# Fitting a helical minibinder to a SigE family sigma factor

A tryptophan stands out on one helix of the target, a SigE family RNA polymerase sigma factor from an Actinomycetota bacterium. Around it lie other helices and a proline-rich loop. All structures and binding effects described here are computed, and none is an experimental result.

Target sequence: MPRRGRVESAKVGPSGRVPLGIADGSDPFTEFTLEHRASLVRLAYVITGDAYLAEDLVQGTLIKAYRFWDRVSAADSPRAYVRQILVREHLSWRRRMSSREVVHPEPTILVPPLVTQLPDHSAREEAWHLLATLPPKQRTVLALRYFDDLSDEDIATTMGVSAVTVRTNASRGLATLRARLQQTKDYI

Starting binder, 67 residues: MEEERRRELEKVYKLYRKLEKKYKKLKKKGVKDAPLVYILLLLKTFFMLVNIDFKFKEKKKKKKKKK

The two are predicted to dock like this:
Amino acid sequence: MPRRGRVESAKVGPSGRVPLGIADGSDPFTEFTLEHRASLVRLAYVITGDAYLAEDLVQGTLIKAYRFWDRVSAADSPRAYVRQILVREHLSWRRRMSSREVVHPEPTILVPPLVTQLPDHSAREEAWHLLATLPPKQRTVLALRYFDDLSDEDIATTMGVSAVTVRTNASRGLATLRARLQQTKDYI
Amino acid sequence: MEEERRRELEKVYKLYRKLEKKYKKLKKKGVKDAPLVYILLLLKTFFMLVNIDFKFKEKKKKKKKKK
Repeated sequence: MPRRGRVESAKVGPSGRVPLGIADGSDPFTEFTLEHRASLVRLAYVITGDAYLAEDLVQGTLIKAYRFWDRVSAADSPRAYVRQILVREHLSWRRRMSSREVVHPEPTILVPPLVTQLPDHSAREEAWHLLATLPPKQRTVLALRYFDDLSDEDIATTMGVSAVTVRTNASRGLATLRARLQQTKDYI
Repeated sequence: MEEERRRELEKVYKLYRKLEKKYKKLKKKGVKDAPLVYILLLLKTFFMLVNIDFKFKEKKKKKKKKK
């Protein structure tokens, strides 16, 4: 790993732990992380559906952002660049995961819990169960479009696909959610 | 902090109940895209819940560090 260009004093402990009274907030990468980490974790949670996986994804994303900080900081939007790292890492990880050891596999092909398992009282549980039925690309498109308010062109750039693919995945995702909603509301 | 979180969650749950009423109202009027409108509002509600969860998770972390 390329060094951080460190002349770091002993007052900085391990990079992942920040002692009290630190000047780390003056470092551009540290300032970026402090400002944007929470939003990255929220997006990661929405697209992975798992708090453990979301934290792991964000950590890997930030390691890459640090390693390539010269490129990230030079981008028109460092936040958008890092979001791209996060999204592409997630989608790439999903493809590889079917052939690697997995402690907690992503439930992309598993039958999600039916809404009937839960009372009809929780908006969170309804929304999550619906989103969990979507394949990763469809869930990612909807999250980027409606959680991060990205245009279809920006989503395409972020995911490394065409805008047509973005629109197709959005349409299919919304259609699936609509069918599940009608199933649930008609039953109740 | 738990009380404040619960109050914010209750606001979102009230919004969710309003969404159900809106859906039924739009469906009754024959609005063709009523289910789509409900889905988009439901996604908005879910994203509000995600933001609430992380807001209070961040406060909890800060409290522990100050101890």

Each round edits the incumbent, the best design so far, and is compared with it. The starting binder cannot be placed reliably on the target.

## Positions along the binder's two helices

Round 1 combines N51Q and D53Y in the second helix and gives a poorer predicted binder. One edit lengthens an amide and the other trades an acid for a ring, but with both designs' placement uncertain, contacts cannot explain the loss.

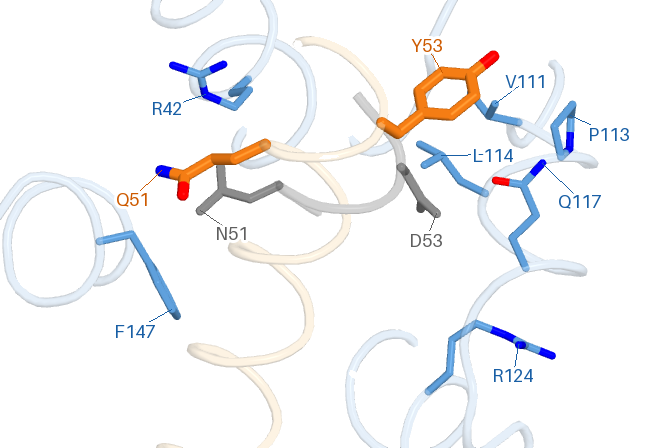
N51Q and D53Y with target Arg42, Pro113, Leu114 and Phe147, showing old side chains in gray, new ones in orange and target residues in blue. Dashes in these pictures mark polar contacts in a single prediction; the text counts only contacts that most of the models share.

In round 2, F54Y leaves predicted binding about the same. Adding a hydroxyl to this second-helix ring does not settle the pose, and the incumbent stays.

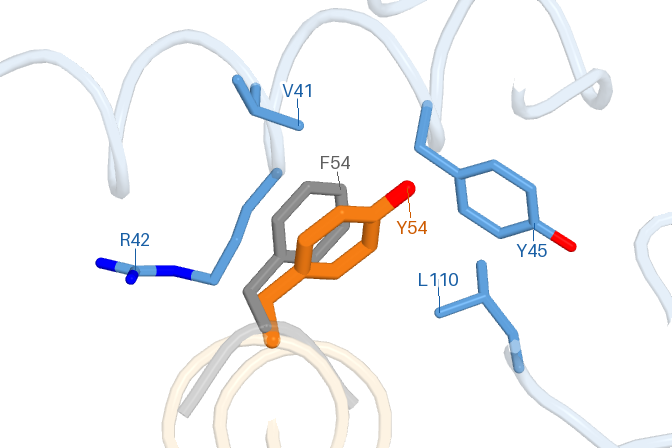
F54Y with target Val41, Arg42 and Tyr45.

Round 3 tries R5F, which is expected to make a weaker binder. A ring replaces a positive charge early in the first helix, with no dependable pose to suggest why that costs anything.

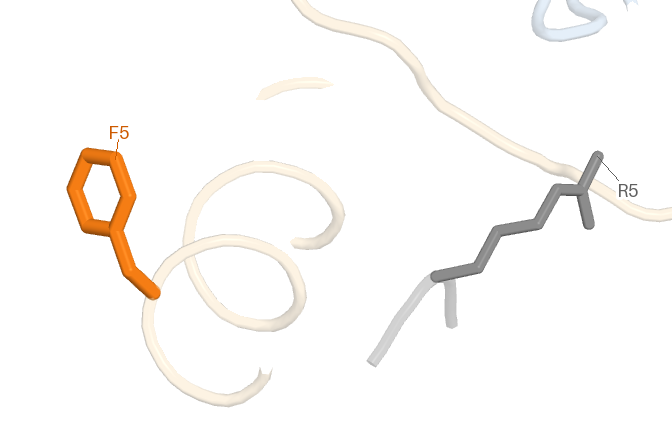
R5F, with the old binder laid onto the new pose and no target residue close enough to draw.

Y23F and F54M, in round 4, yield a poorer predicted binder. The first helix loses a hydroxyl and the second a ring. Placement remains uncertain, so the cause is unclear.

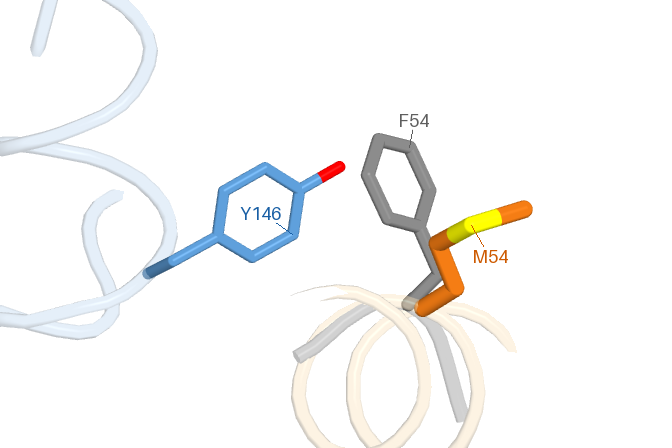
F54M with target Tyr146, the old binder laid onto the new pose.

## Around target Arg124 and Arg178

Round 5 brings Y13F, L36H and L49Q, and the result is a better predicted binder. A defined pose emerges. In the second helix, binder His36 hydrogen-bonds to target Arg178 and binder Gln49 lies against target Arg124, while Phe13 in the first makes no consistent contact. Polar groups plausibly suit these arginines better than leucines do, though no edit is isolated. All three are carried forward.

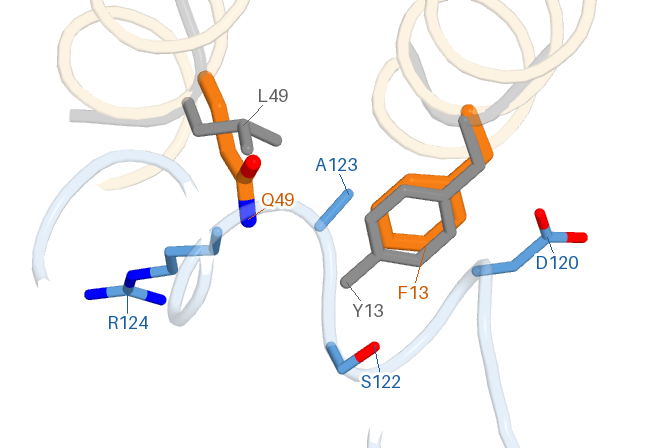
L49Q and Y13F with target Asp120, Ala123 and Arg124.

With P35D and Q49E, the round 6 design is expected to be a stronger binder. Binder Glu49 keeps the glutamine's contact with target Arg124 and adds a salt bridge. Binder Asp35 meets target Arg178, as the proline did, and also reaches Leu181. Acids beside arginines may outweigh the contacts that binder Glu20 and Tyr38 lose with target Lys185. This becomes the incumbent.

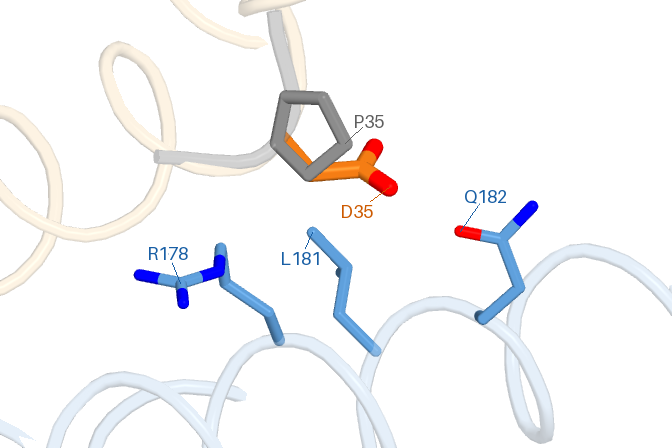
P35D with target Arg178, Leu181 and Gln182.

## The second helix and the target's nonpolar surface

Round 7 makes F47Q, F54S and K57N, producing a far poorer predicted binder. In the incumbent, binder Phe47 rests against target Val46, Tyr146 and Phe147, and binder Phe54 against target Val41, Arg42 and Tyr45. Binder Lys57 has no regular partner. The variant loses its defined pose, probably because smaller polar groups cannot cover the surfaces those rings bury.

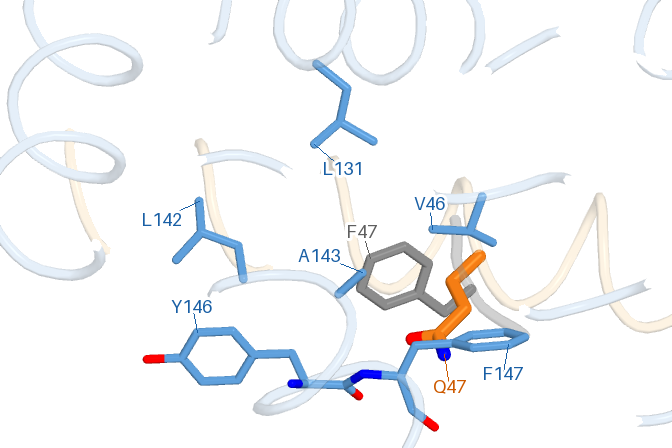
F47Q with target Val46, Tyr146 and Phe147, the variant laid onto the earlier pose.

Y38E, F46M and E49R in round 8 are expected to give a much weaker binder, and placement again becomes unreliable. Binder Tyr38 had hydrogen-bonded to target Glu126 and touched Leu181, while binder Phe46 covered target Ala127, Trp128 and Leu131. The edits would put an acid near target Glu126 and an arginine near target Arg124. Repulsion is a reasonable suspect, but the methionine's share is unknown.

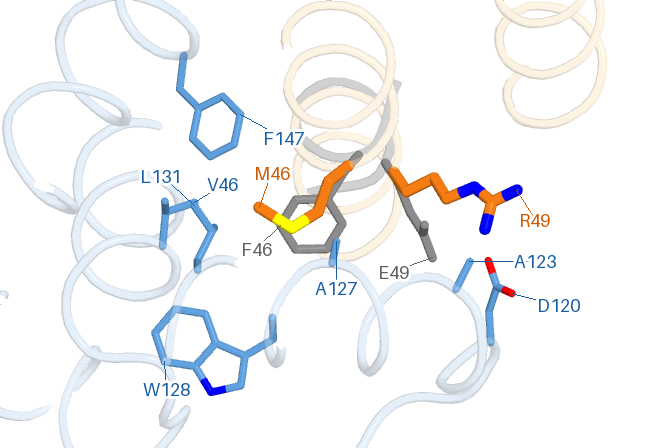
F46M and E49R with target Ala127, Trp128 and Leu131.

A far poorer predicted binder comes from I39T, L43D and E49V in round 9. Binder Ile39 had lain against target Leu177, Arg178 and Leu181, and binder Leu43 against target Leu131 and Leu177. Burying polar groups among leucines is generally costly, and valine cannot keep the salt bridge to target Arg124. Either could explain why the pose dissolves.

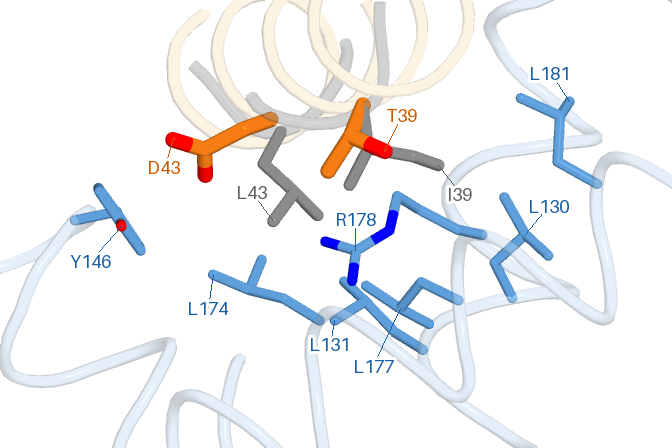
I39T and L43D with target Leu131, Leu177 and Leu181, the variant laid onto the earlier pose.

Round 10 joins R5F, F46L and K55E to give a better predicted binder, and all three are kept. Binder Leu46 meets target Ala127, Trp128 and Leu131, just as the ring did. Binder Val50 now reaches target Trp128, while binder Leu43 leaves target Leu131, so the smaller residue may let the helix reseat. Binder Glu55, whose lysine predecessor had no regular partner, only grazes target Arg42. Position 5 stays off the target, so keeping R5F here is no evidence that it helps.

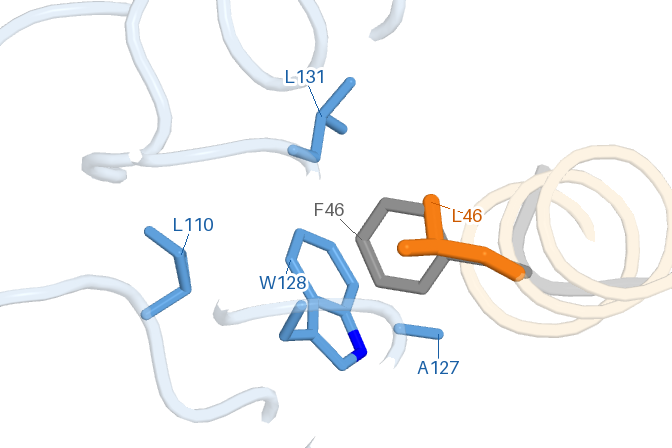
F46L with target Ala127, Trp128 and Leu131.

After F13Y, I39N and L46I in round 11, the design is expected to be a far weaker binder. Binder Asn39 keeps target Arg178 but loses the isoleucine's contacts with Leu177 and Leu181. Binder Ile46 retains target Trp128, exchanging Ala127 and Leu131 for Arg124. Binder Phe13 had come to rest on target Arg124, whereas the tyrosine just brushes Leu118.

The pose shifts too: binder Tyr16 and Tyr23 lose contacts, while binder Leu43 and Phe47 gain some. Poorer coverage of the target's leucines may contribute, though the edits cannot be separated.

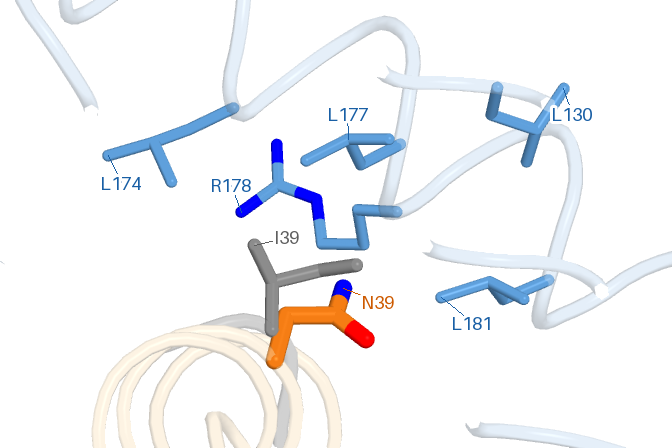
I39N with target Leu177, Arg178 and Leu181.

## The charged margins near target Arg42, Glu126 and Arg178

Round 12 pairs L40I with E55R and gives a poorer predicted binder. Binder position 40 touches target Tyr146 either way, but Arg55 gives up the glutamate's faint contact with target Arg42. Binder Glu58 also leaves target Ala38, although binder Val50 gains target Arg42 and a like-charge approach between binder Lys61 and target Arg37 disappears. These mixed changes offer no clear explanation.

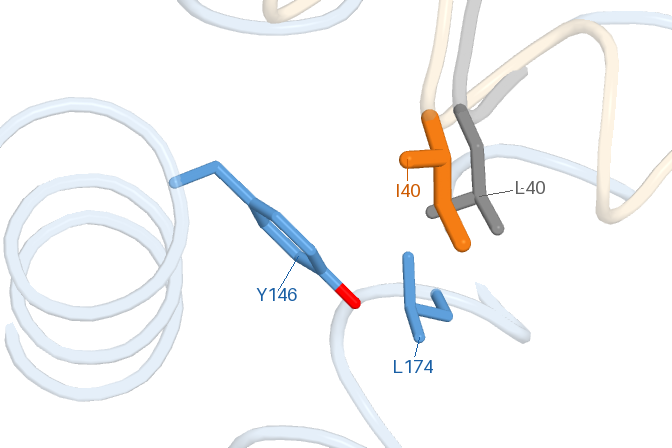
L40I with target Tyr146 and Leu174.

E10K, Y38R and E58A, in round 13, make a far poorer predicted binder with no dependable pose. Binder Glu10 had no consistent contact. Binder Tyr38, however, linked target Glu126 and Leu181, and binder Glu58 touched target Ala38 and formed a salt bridge with Arg42. Both charged replacements of Tyr38 accompany large losses, which suggests a role for the ring, though neither is tested alone.

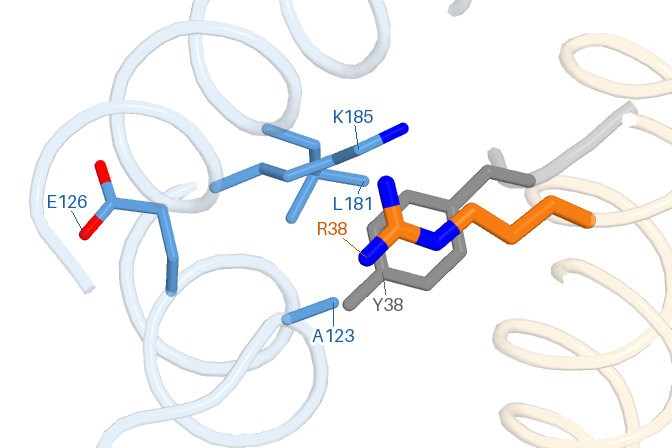
Y38R with target Glu126, Leu181 and Lys185.

In round 14, H36E alone is expected to make a weaker binder. The binder's histidine hydrogen-bonds to target Arg178, whereas glutamate only skims Arg178 and Leu174. An opposite charge apparently cannot replace a well-placed hydrogen bond.

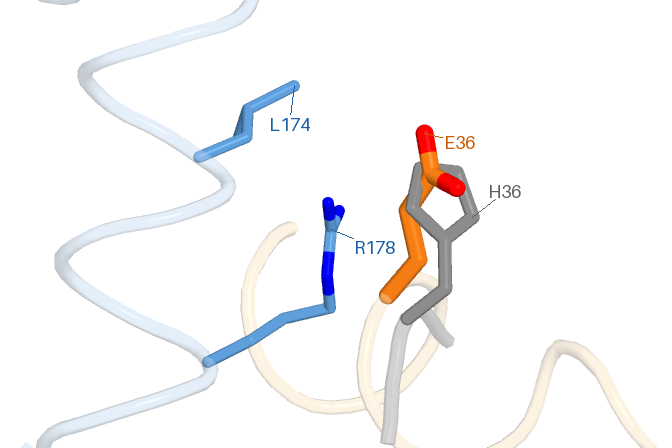
H36E with target Leu174 and Arg178.

## From target Leu130 to the proline-rich loop

Round 15 tests L42M by itself and yields a better predicted binder. Binder Met42 keeps the leucine's contact with target Ala127 and extends to Leu130, while binder Tyr16 also gains target Ala127. The longer, flexible side chain seems to fill this nonpolar space better, even though binder Tyr38 loses its hydrogen bond to target Glu126 and binder Glu49 no longer lies as closely against target Arg124. The edit is carried forward.

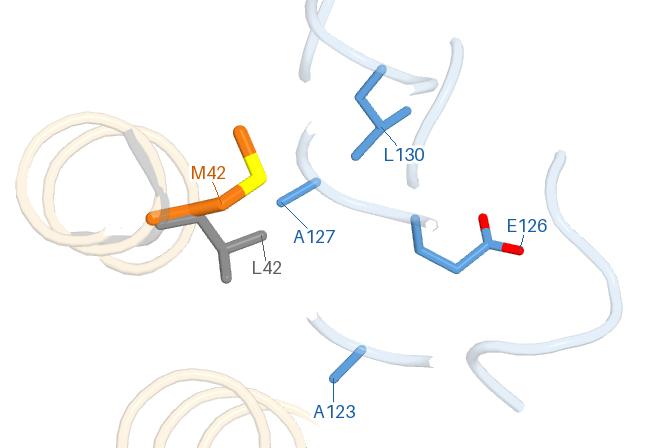
L42M with target Ala127 and Leu130.

With R6E and F56I, round 16 produces a poorer predicted binder. Binder Arg6 and Phe56, one from each helix, both lean on target Leu114, and neither replacement holds that contact. Binder Leu9 and Glu10 also lose target Val115 and Leu118, respectively, and binder Met42 loses target Leu130. Shorter side chains probably loosen the hold on this stretch, and a new salt bridge from binder Glu55 to target Arg42 does not compensate.

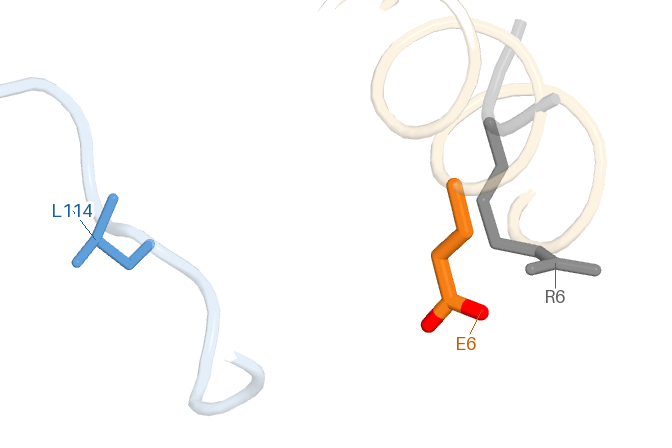
R6E with target Leu114.

Round 17 combines F13L, E20R and F56Y, and the design is expected to be a stronger binder. Binder Glu20 touched only target Ala123. The arginine keeps that contact, forms a salt bridge with target Glu126, hydrogen-bonds to Ser122 and reaches Tyr187. Binder Leu13 retains the phenylalanine's contacts with target Val115, Leu118, His121 and Arg124 but gives up Val111 and Pro112, while binder Tyr56 stays on target Leu114.

Elsewhere, binder Arg17 gains a salt bridge to target Asp120, and binder Tyr38 meets target Tyr187. Better charge matching is a likely contributor, although the credit is shared among all three edits, which are kept.

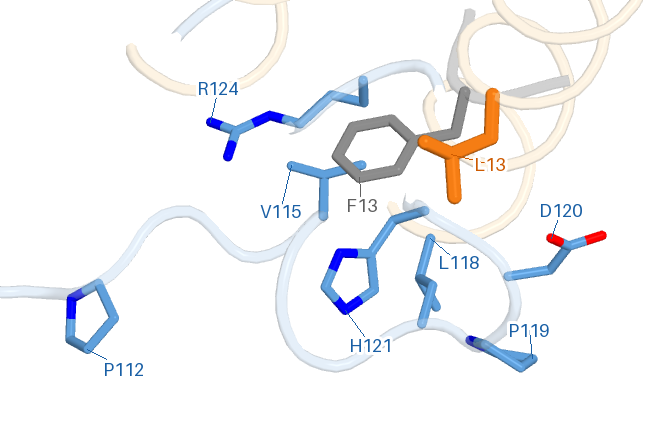
F13L with target Val115, Leu118, His121 and Arg124.

## The whole interface

The round 17 design is the best overall, a far better predicted binder than the start, with a confidently modelled interface.

Final sequence: MEEEFRRELEKVLKLYRKLRKKYKKLKKKGVKDADHVYILLMLKTLFMEVNIDFEYKEKKKKKKKKK

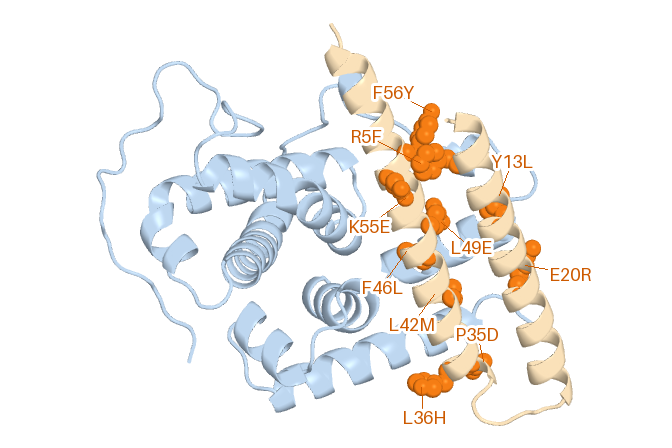
The final complex, with the target pale blue, the binder pale orange and side chains that differ from the start as orange spheres.

The predictions favor a nonpolar face on the binder's second helix. Binder Ile39 and Leu43 meet target Leu177, binder Met42 reaches target Leu130, and binder Leu46 and Val50 sit against target Trp128. Binder rings at positions 38, 47 and 54 cover the target patches around Leu181, Phe147 and Tyr45, respectively. Large side chains at binder positions 6 and 56 hold target Leu114, with Leu9 and Leu13 alongside.

Around this core, the predictions favor matched polar partners: binder acids at 49 and 58 for target Arg124 and Arg42, binder arginines at 17 and 20 for target Asp120 and Glu126, and histidine over glutamate at binder position 36. They disfavor polar replacements in the nonpolar face, like charges across the interface and shorter side chains beside target Leu114. Only the preferences for Met42 and His36 come from single edits; the rest are inferred from grouped edits and modelled contacts.